# Designing a minibinder for a MarR family regulator

The target is a MarR family winged helix-turn-helix transcriptional regulator from Arthrobacter sp.

Target sequence: MTSEPIAHAFLDSLQPLLRQLDAGRTLSPGKVGVLRHLAGHGRATAAQLATAVHVSPQGISLAVRELERQELVVKVPDPADKRRWWIEATEAGRQRLDHDSAAGRQWLDRAVEDVLSADERRALAAAVPVLQKLGTRLPDA

Starting binder: PPGGITPEEAYALLVRFLARRDLRTADDVEAARAEFHRRLAERGLSSPEVVEEVRDQFMFLYQVVSEAEEARRRQ

Predicted complex (target, then binder):
């Protein structure tokens, strides 16, 4: 520990866990990001989504097309600007996001129950508010 | 086999086509659109359904890139 910053050790420890959480997911990270943004913030333009999800304009264009073909989003023309489209999540899109999120949560719940001691569960619970604090201090937000 | 490819197959070709390109301006998008259509035409893959699918995707991409280009210029 004394030879590594705490952030480095934390990130190295997280990566196997994140890979396990992602293993049950049926949508790519970019598509999940789009649905999560729409579900949390309402409709958005593709430019707003590209900024929010940190994906290139062509990447967001492809992600939206794929989601639309799966009926998980719709494109709605802006009546005030015919060159602009708003993207909205459908009910199916919200349900798909919930399903993918639930699979990761179920795996983690079982892992916590099966692998961790009572003391280790308490340590993990104590870390939650710390992680929440770190998540709200992102630069350039 | 008559008719060529499905819109889904055309989309798969489009994904690969775009993955190797950096489209920064509306003109970049139009050039990419023209080149992709040329490749489909050379292979006899320009059915009405494929042309419409590709057109719709490039129209949307054009708008997204144009908005990003405009934002850069106003900075």
């Amino acid at each position: 520990m004394t030879s590594e910053p705490i952030a480095h050790a934390f990130l190295d420890s997280l990566q196997p866990l994140l890979r396990q959480l992602d293993a049950g997911r049926t949508l790519s990270p970019g598509k999940v990001g789009v649905l999560r943004h729409l579900a949390g913030h309402g409709r958005a333009t593709a430019a707003q989504l590209a900024t929010a999800v940190h994906v290139s304009p062509q990447g967001i264009s492809l992600a939206v097309r794929e989601l639309e073909r799966q009926e998980l989003v719709v494109k709605v023309p802006d009546p005030a600007d015919k060159r602009r489209w708003w993207i909205e999540a459908t009910e199916a899109g919200r349900q798909r996001l919930d399903h993918d999120s639930a699979a990761g949560r179920q795996w983690l719940d079982r892992a916590v129950e099966d692998v961790l001691s009572a003391d280790e569960r308490r340590a993990l619970a104590a870390a939650v508010p710390v992680l929440q604090k770190l998540g709200t201090r992102l630069p350039d937000a | 086999p008559p008719g060529g490819i499905t819109p889904e197959e055309a989309y798969a070709l489009l994904v690969r086509f775009l993955a190797r390109r950096d489209l920064r301006t509306a003109d970049d998008v139009e050039a990419a659109r023209a080149e992709f259509h040329r490749r489909l035409a050379e292979r006899g893959l320009s059915s009405p359904e494929v042309v419409e699918e590709v057109r719709d995707q490039f129209m949307f991409l054009y708008q997204v890139v144009s908005e990003a280009e405009e934002a850069r210029r106003r900075q």

Every structure and binding verdict here is computed, not measured.

1. Binder Q63 grazes target R83, R84 and W85, while binder A68 just reaches target P57. What do Q63D and A68L do? Prediction: about level with the start, which remains the running best. L68 rests against target A47 and P57, but the added contact brings no net benefit in this pairing.

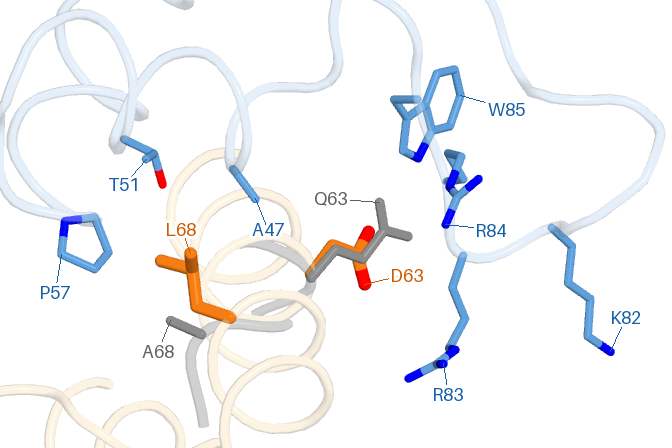
Q63D and A68L near target A47, P57, R83 and W85, with old side chains gray, new ones orange and target residues blue. The close-ups each come from a single predicted structure, whose polar contacts are dashed; some don't hold up in repeat predictions, and the text doesn't count them.

2. Binder Y11 contacts target L62 and R65, binder E53 forms salt bridges with target R65 and R69, and binder E67 touches target A47. How do Y11E, E53Y and E67Q fare? Prediction: a poorer predicted binder, with no reliable placement on the target. Removing the ring at 11 or the charge at 53 could be responsible.

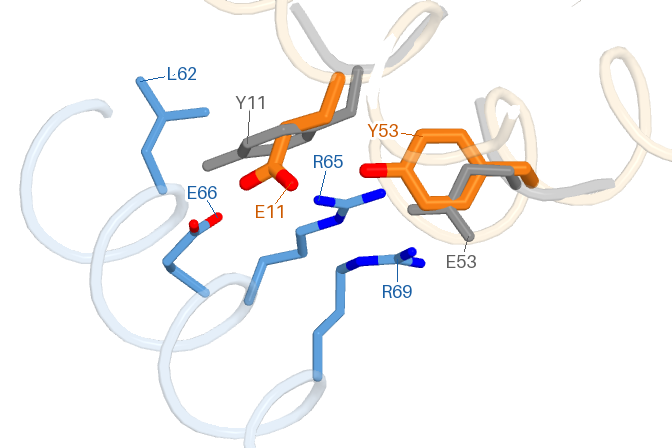
Y11E and E53Y, overlaid on the earlier pose, near target L62, R65, E66 and R69.

3. Binder L18 lies against target L62. What if L18T accompanies E53Y, which replaces the partner of target R65 and R69? Prediction: a large loss, and the complex cannot be modelled with confidence. Both rounds containing E53Y fall short, suggesting that the acid matters, though neither isolates it.

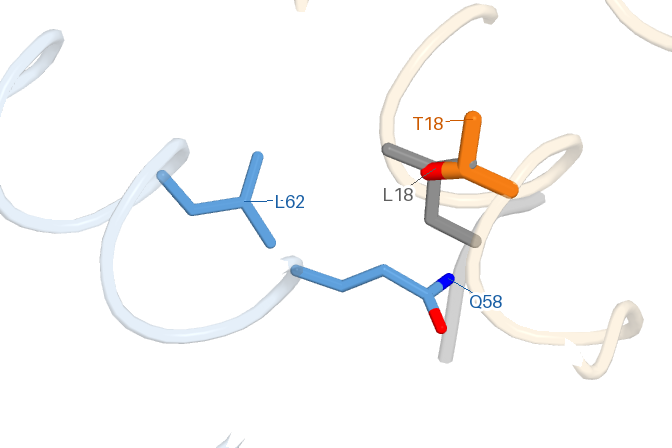
L18T beside target Q58 and L62.

4. What does Q63D do alone, where the glutamine skims target R83, R84 and W85? Prediction: it underperforms in silico. The pose is too uncertain to show why, but the result implies that A68L offset a cost in round 1.

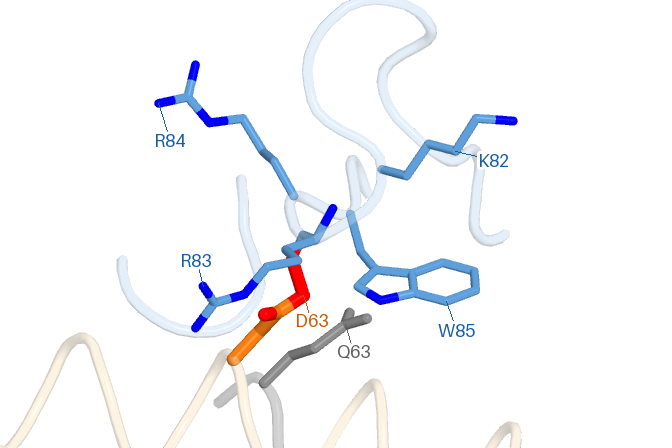
Q63D near target K82, R83, R84 and W85.

5. Binder Q57 hydrogen-bonds to target S61 and leans on target R65. What happens with Q57L plus Q63D, at the edge of target R83? Prediction: essentially a tie, so the start stays. L57 gives up the hydrogen bonds but fits against target S61, L62 and R65, while D63 contacts target R83 and hydrogen-bonds to W85. Leucine's packing appears to make up for Q63D.

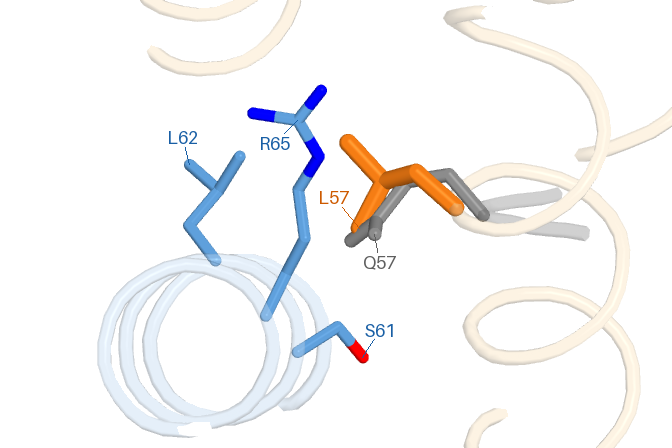
Q57L beside target S61, L62 and R65.

6. Binder L18, Q57 and Q63 sit by target L62, S61 and R83, respectively. What comes of L18R, Q57V and Q63F? Prediction: far inferior by the score, with no trustworthy pose. A charge in place of leucine, or a beta-branched valine in a helix, might be to blame.

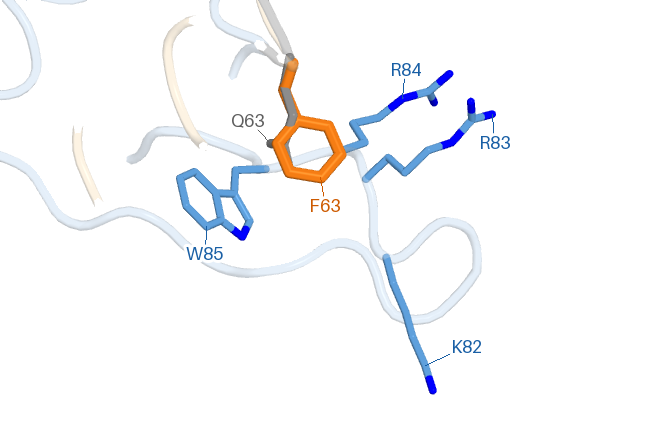
Q63F, overlaid on the earlier pose, near target K82, R83, R84 and W85.

7. Binder A68 only brushes target P57, and binder A71 has no lasting partner. What about A68L and A71R? Prediction: a gain, making this the running best. L68 covers target A47 and P57, and R71 lightly meets target A47, Q48 and T51, although binder Y11 loses its backbone bond to target L62. The larger hydrophobic side chain at 68 probably helps, consistent with rounds 1 and 4.

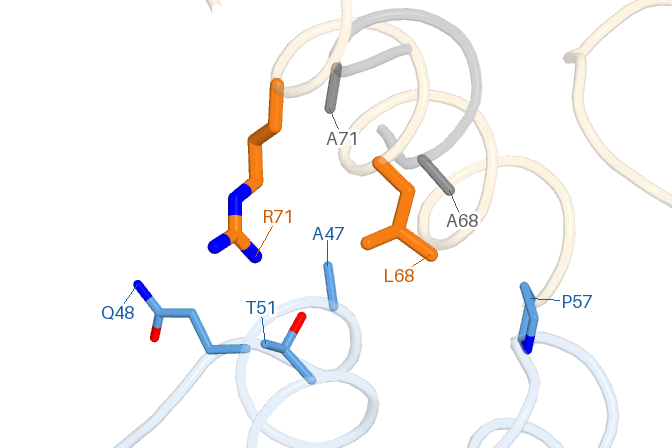
A68L and A71R near target A47, Q48, T51 and P57.

8. Binder Y11 now touches target L62 and R65 and hydrogen-bonds to target E66. Binder V15 also meets L62, while binder S66 has no stable contact. How do Y11F, V15A and S66D compare? Prediction: a better predicted binder, and all three changes carry forward. F11 keeps target R65, A15 keeps target L62, and D66 forms a salt bridge with target R83. That charge pair is a possible contributor, but this round cannot assign credit.

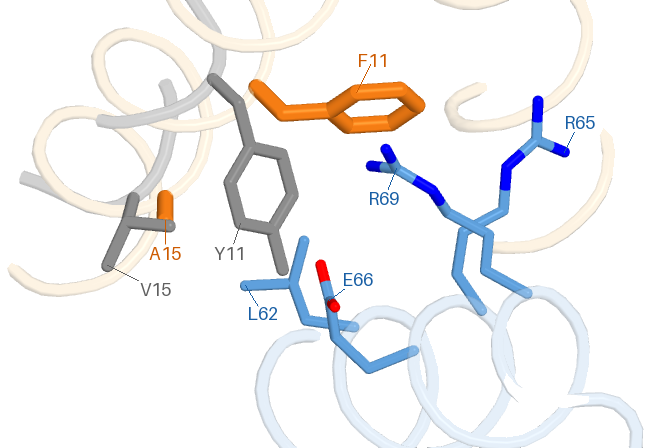
Y11F and V15A near target L62, R65, E66 and R69.

9. Binder Q57 still bonds to both the side chain and backbone of target S61. What does Q57R bring? Prediction: inferior by the score. R57 retains only the backbone bond and puts its positive charge near target R65, so repulsion is a likely cause.

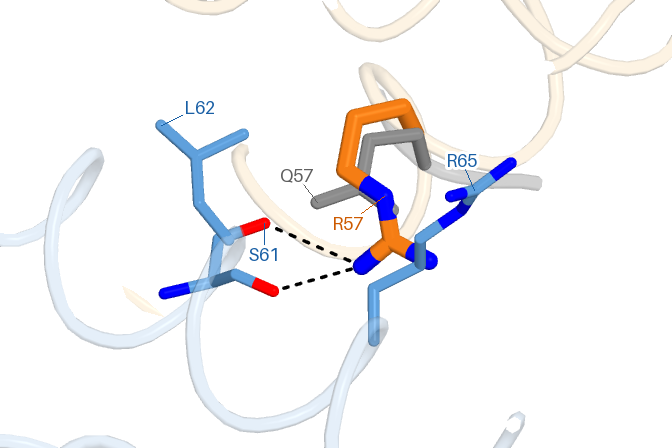
Q57R beside target S61, L62 and R65.

10. Binder L23 touches target Q58, binder F60 nestles among target A46, S61, V64, K75 and W85, and binder R71 now hydrogen-bonds to target T51. Where do L23M, F60W and R71N lead? Prediction: no real difference, and none is kept. M23 holds the same contact, W60 adds target I87 and a backbone bond to target S61, and N71 lets go of the target. Gains and losses may cancel.

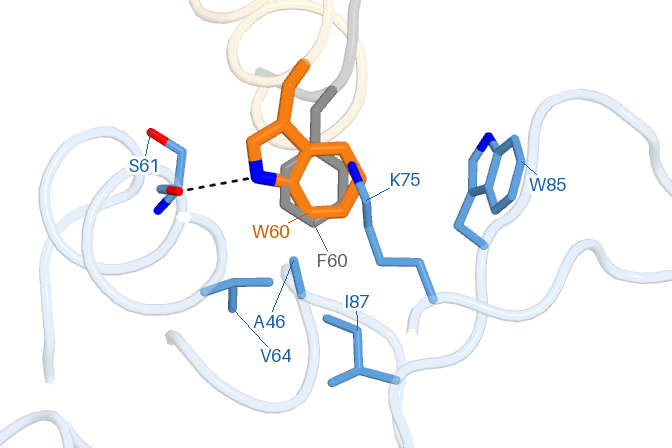
F60W among target A46, S61, V64, K75, W85 and I87.

11. With binder F11 against target R65 and binder R71 bonded to target T51, what do F11Y and R71K do? Prediction: on a par with the running best, which stands. Y11 hydrogen-bonds to target E66 and the L62 backbone, while K71 hardly reaches T51. Either aromatic ring seems acceptable at 11.

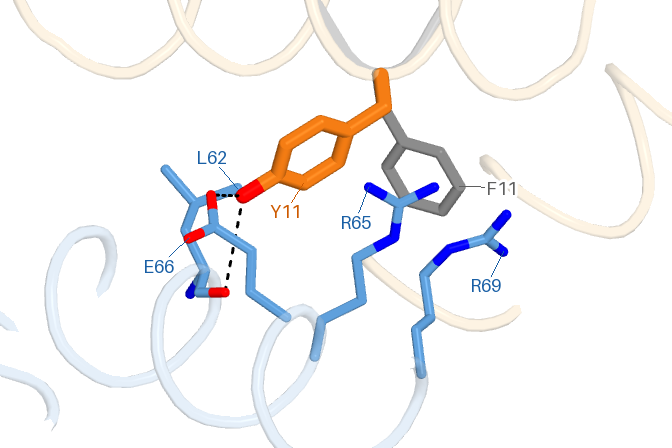
F11Y near target L62, R65, E66 and R69.

12. Binder D66 pairs with target R83. What is the effect of D66Q? Prediction: roughly unchanged, so D66 stays. Q66 makes no persistent contact, which suggests that the salt bridge is dispensable and may not explain round 8.

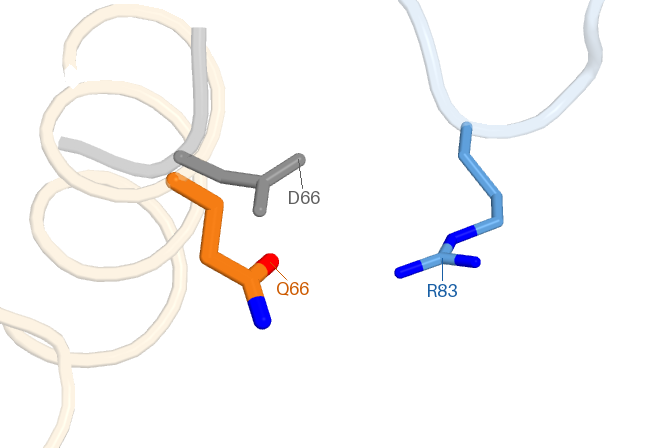
D66Q beside target R83.

13. Binder R21, in a loop, hydrogen-bonds through its backbone to target Q58. How does R21F fare? Prediction: it outperforms in silico and becomes the running best. F21 keeps the same bond, and binder Q63 gains one to the backbone of target R83. The local contacts do not explain the gain, so the effect may be indirect.

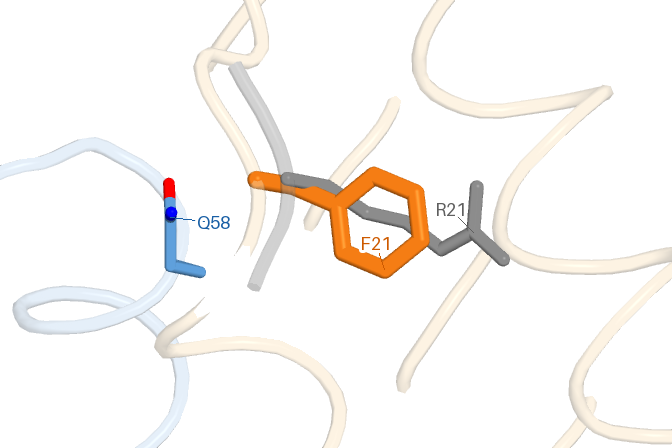
R21F beside target Q58.

14. Binder L14 grazes target L62, binder F60 lies among target A46, S61, V64 and K75, and binder Q63 contacts target R83 and W85. What follows from L14M, F60T and Q63M? Prediction: a much poorer predicted binder. T60 touches target S61 and R65 and bonds to K75, but leaves target A46 and V64. M63 loses the R83 bond, and M14 has no regular partner. Threonine is probably too small and polar to replace the ring, though the other changes may share the blame.

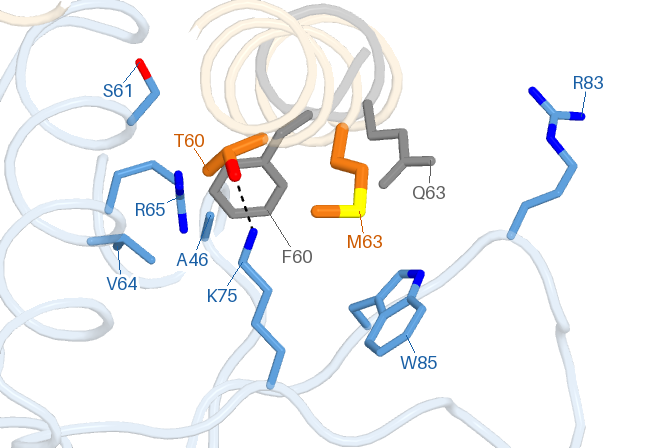
F60T and Q63M near target A46, S61, V64, K75, R83 and W85.

15. Binder L18 contacts target Q58, binder L61 covers target P57, Q58 and S61, and binder E67 hydrogen-bonds to target T45. What about L18F, L61S and E67D? Prediction: a large loss, without a dependable pose. Serine may strip away central packing, and the shorter aspartate may not reach T45.

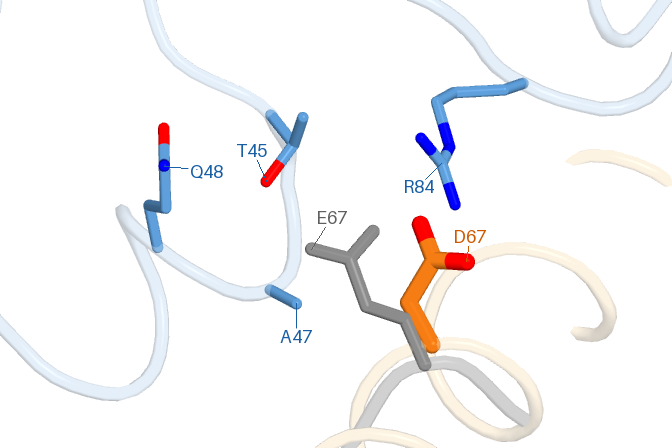
E67D near target T45, A47, Q48 and R84.

16. Binder F21 bonds to target Q58, and binder F60 occupies the patch around target A46 and V64. How do F21T and F60W compare? Prediction: the pair underperforms badly in silico. T21 keeps its backbone bond and W60 adds target W85 and I87, but binder Q63 loses its bond to target R83. Since tryptophan was tolerated among round 10's changes, losing F21 is the likelier cause.

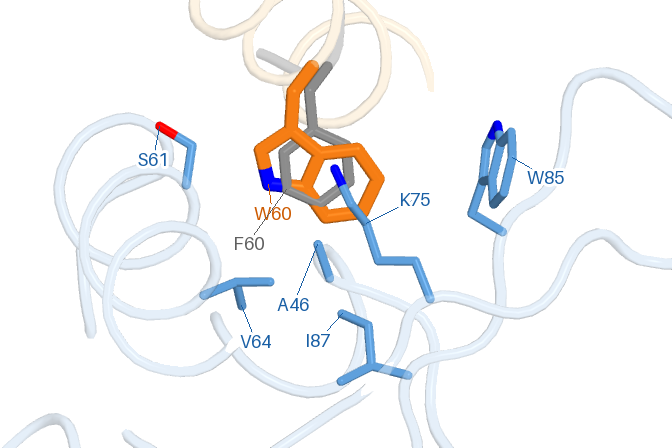
F60W among target A46, S61, V64, K75, W85 and I87.

17. Binder E8 pairs with target R65 and R69, binder L23 touches target Q58, and binder Q63 meets target R83 and W85. What do E8D, L23P and Q63N yield? Prediction: a poorer predicted binder. D8 preserves the salt bridges, but P23 only skims the target, and N63 holds R83 while leaving W85. Reduced packing or a stiffer loop could account for it.

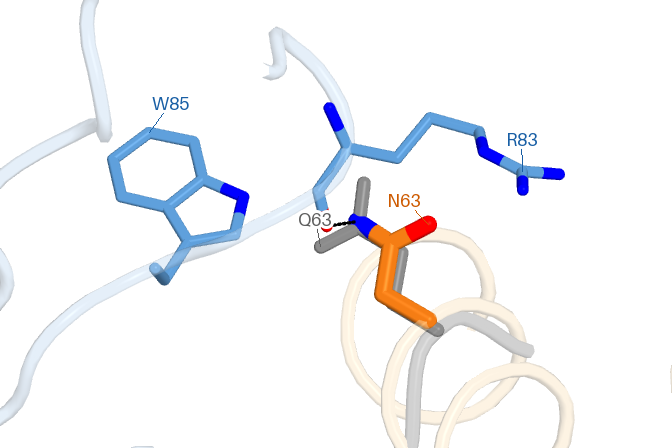
Q63N beside target R83 and W85.

18. Binder Q57 hydrogen-bonds to target S61, binder Y62 has no consistent target contact, and binder Q63 bonds to the backbone of target R83. What happens with Q57L, Y62V and Q63D? Prediction: superior by the score, and all three are kept. L57 lies against target S61, L62 and R65, D63 forms a salt bridge with target R83, and V62 stays off the interface. Q57L with Q63D only tied in round 5, so Y62V or the changes adopted since presumably make the difference.

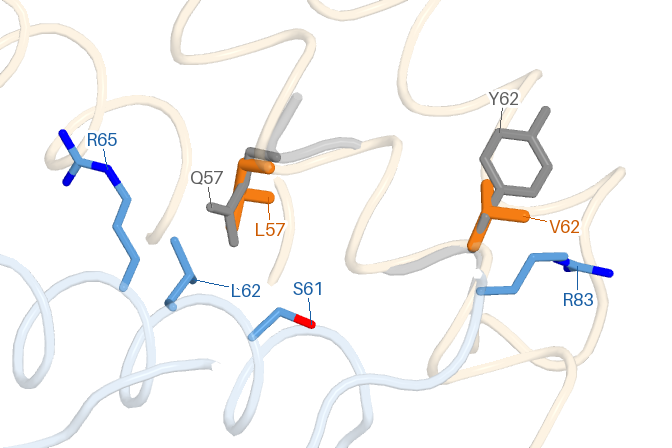
Q57L and Y62V with target S61, L62, R65 and R83.

The overall best comes from round 18 and is a far better predicted binder than the start, with a confidently modelled interface. It carries Y11F, V15A, R21F, Q57L, Y62V, Q63D, S66D, A68L and A71R.

Final binder: PPGGITPEEAFALLARFLARFDLRTADDVEAARAEFHRRLAERGLSSPEVVEEVRDLFMFLVDVVDELEERRRRQ

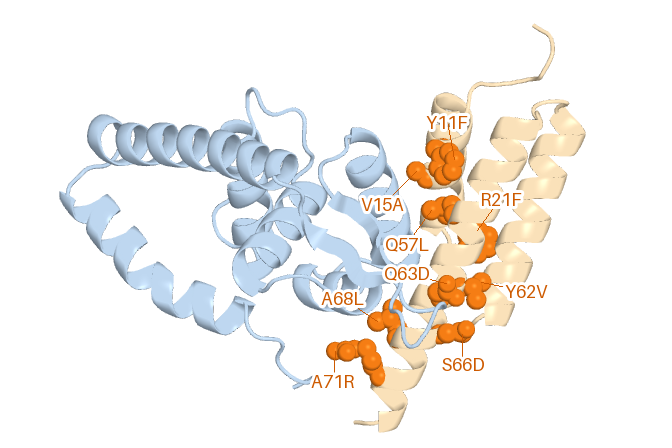
The final complex, with the target pale blue, the binder pale orange and side chains that differ from the start as orange spheres.

For this target, the predictions favor a hydrophobic face on the binder's third helix. It has an aromatic ring at 60 for the patch around target A46, V64 and W85, leucines at 57 and 61 around target S61, and binder V64, V65 and L68 around target P57. Elsewhere on the binder, they favor an aromatic at 11 against target R65, and L18, F21 and L23 around target Q58.

Acidic binder residues border this face: E53 meets target R65, E67 meets target T45, and D63 and D66 meet target R83. D66 appears replaceable, however, and D63 was a predicted loss on its own.

The predictions argue against a positive charge at binder position 57. Less certainly, because these changes came in groups, they also disfavor small polar residues at 21, 60 or 61, replacing L18, and giving up the glutamates at 53 and 67.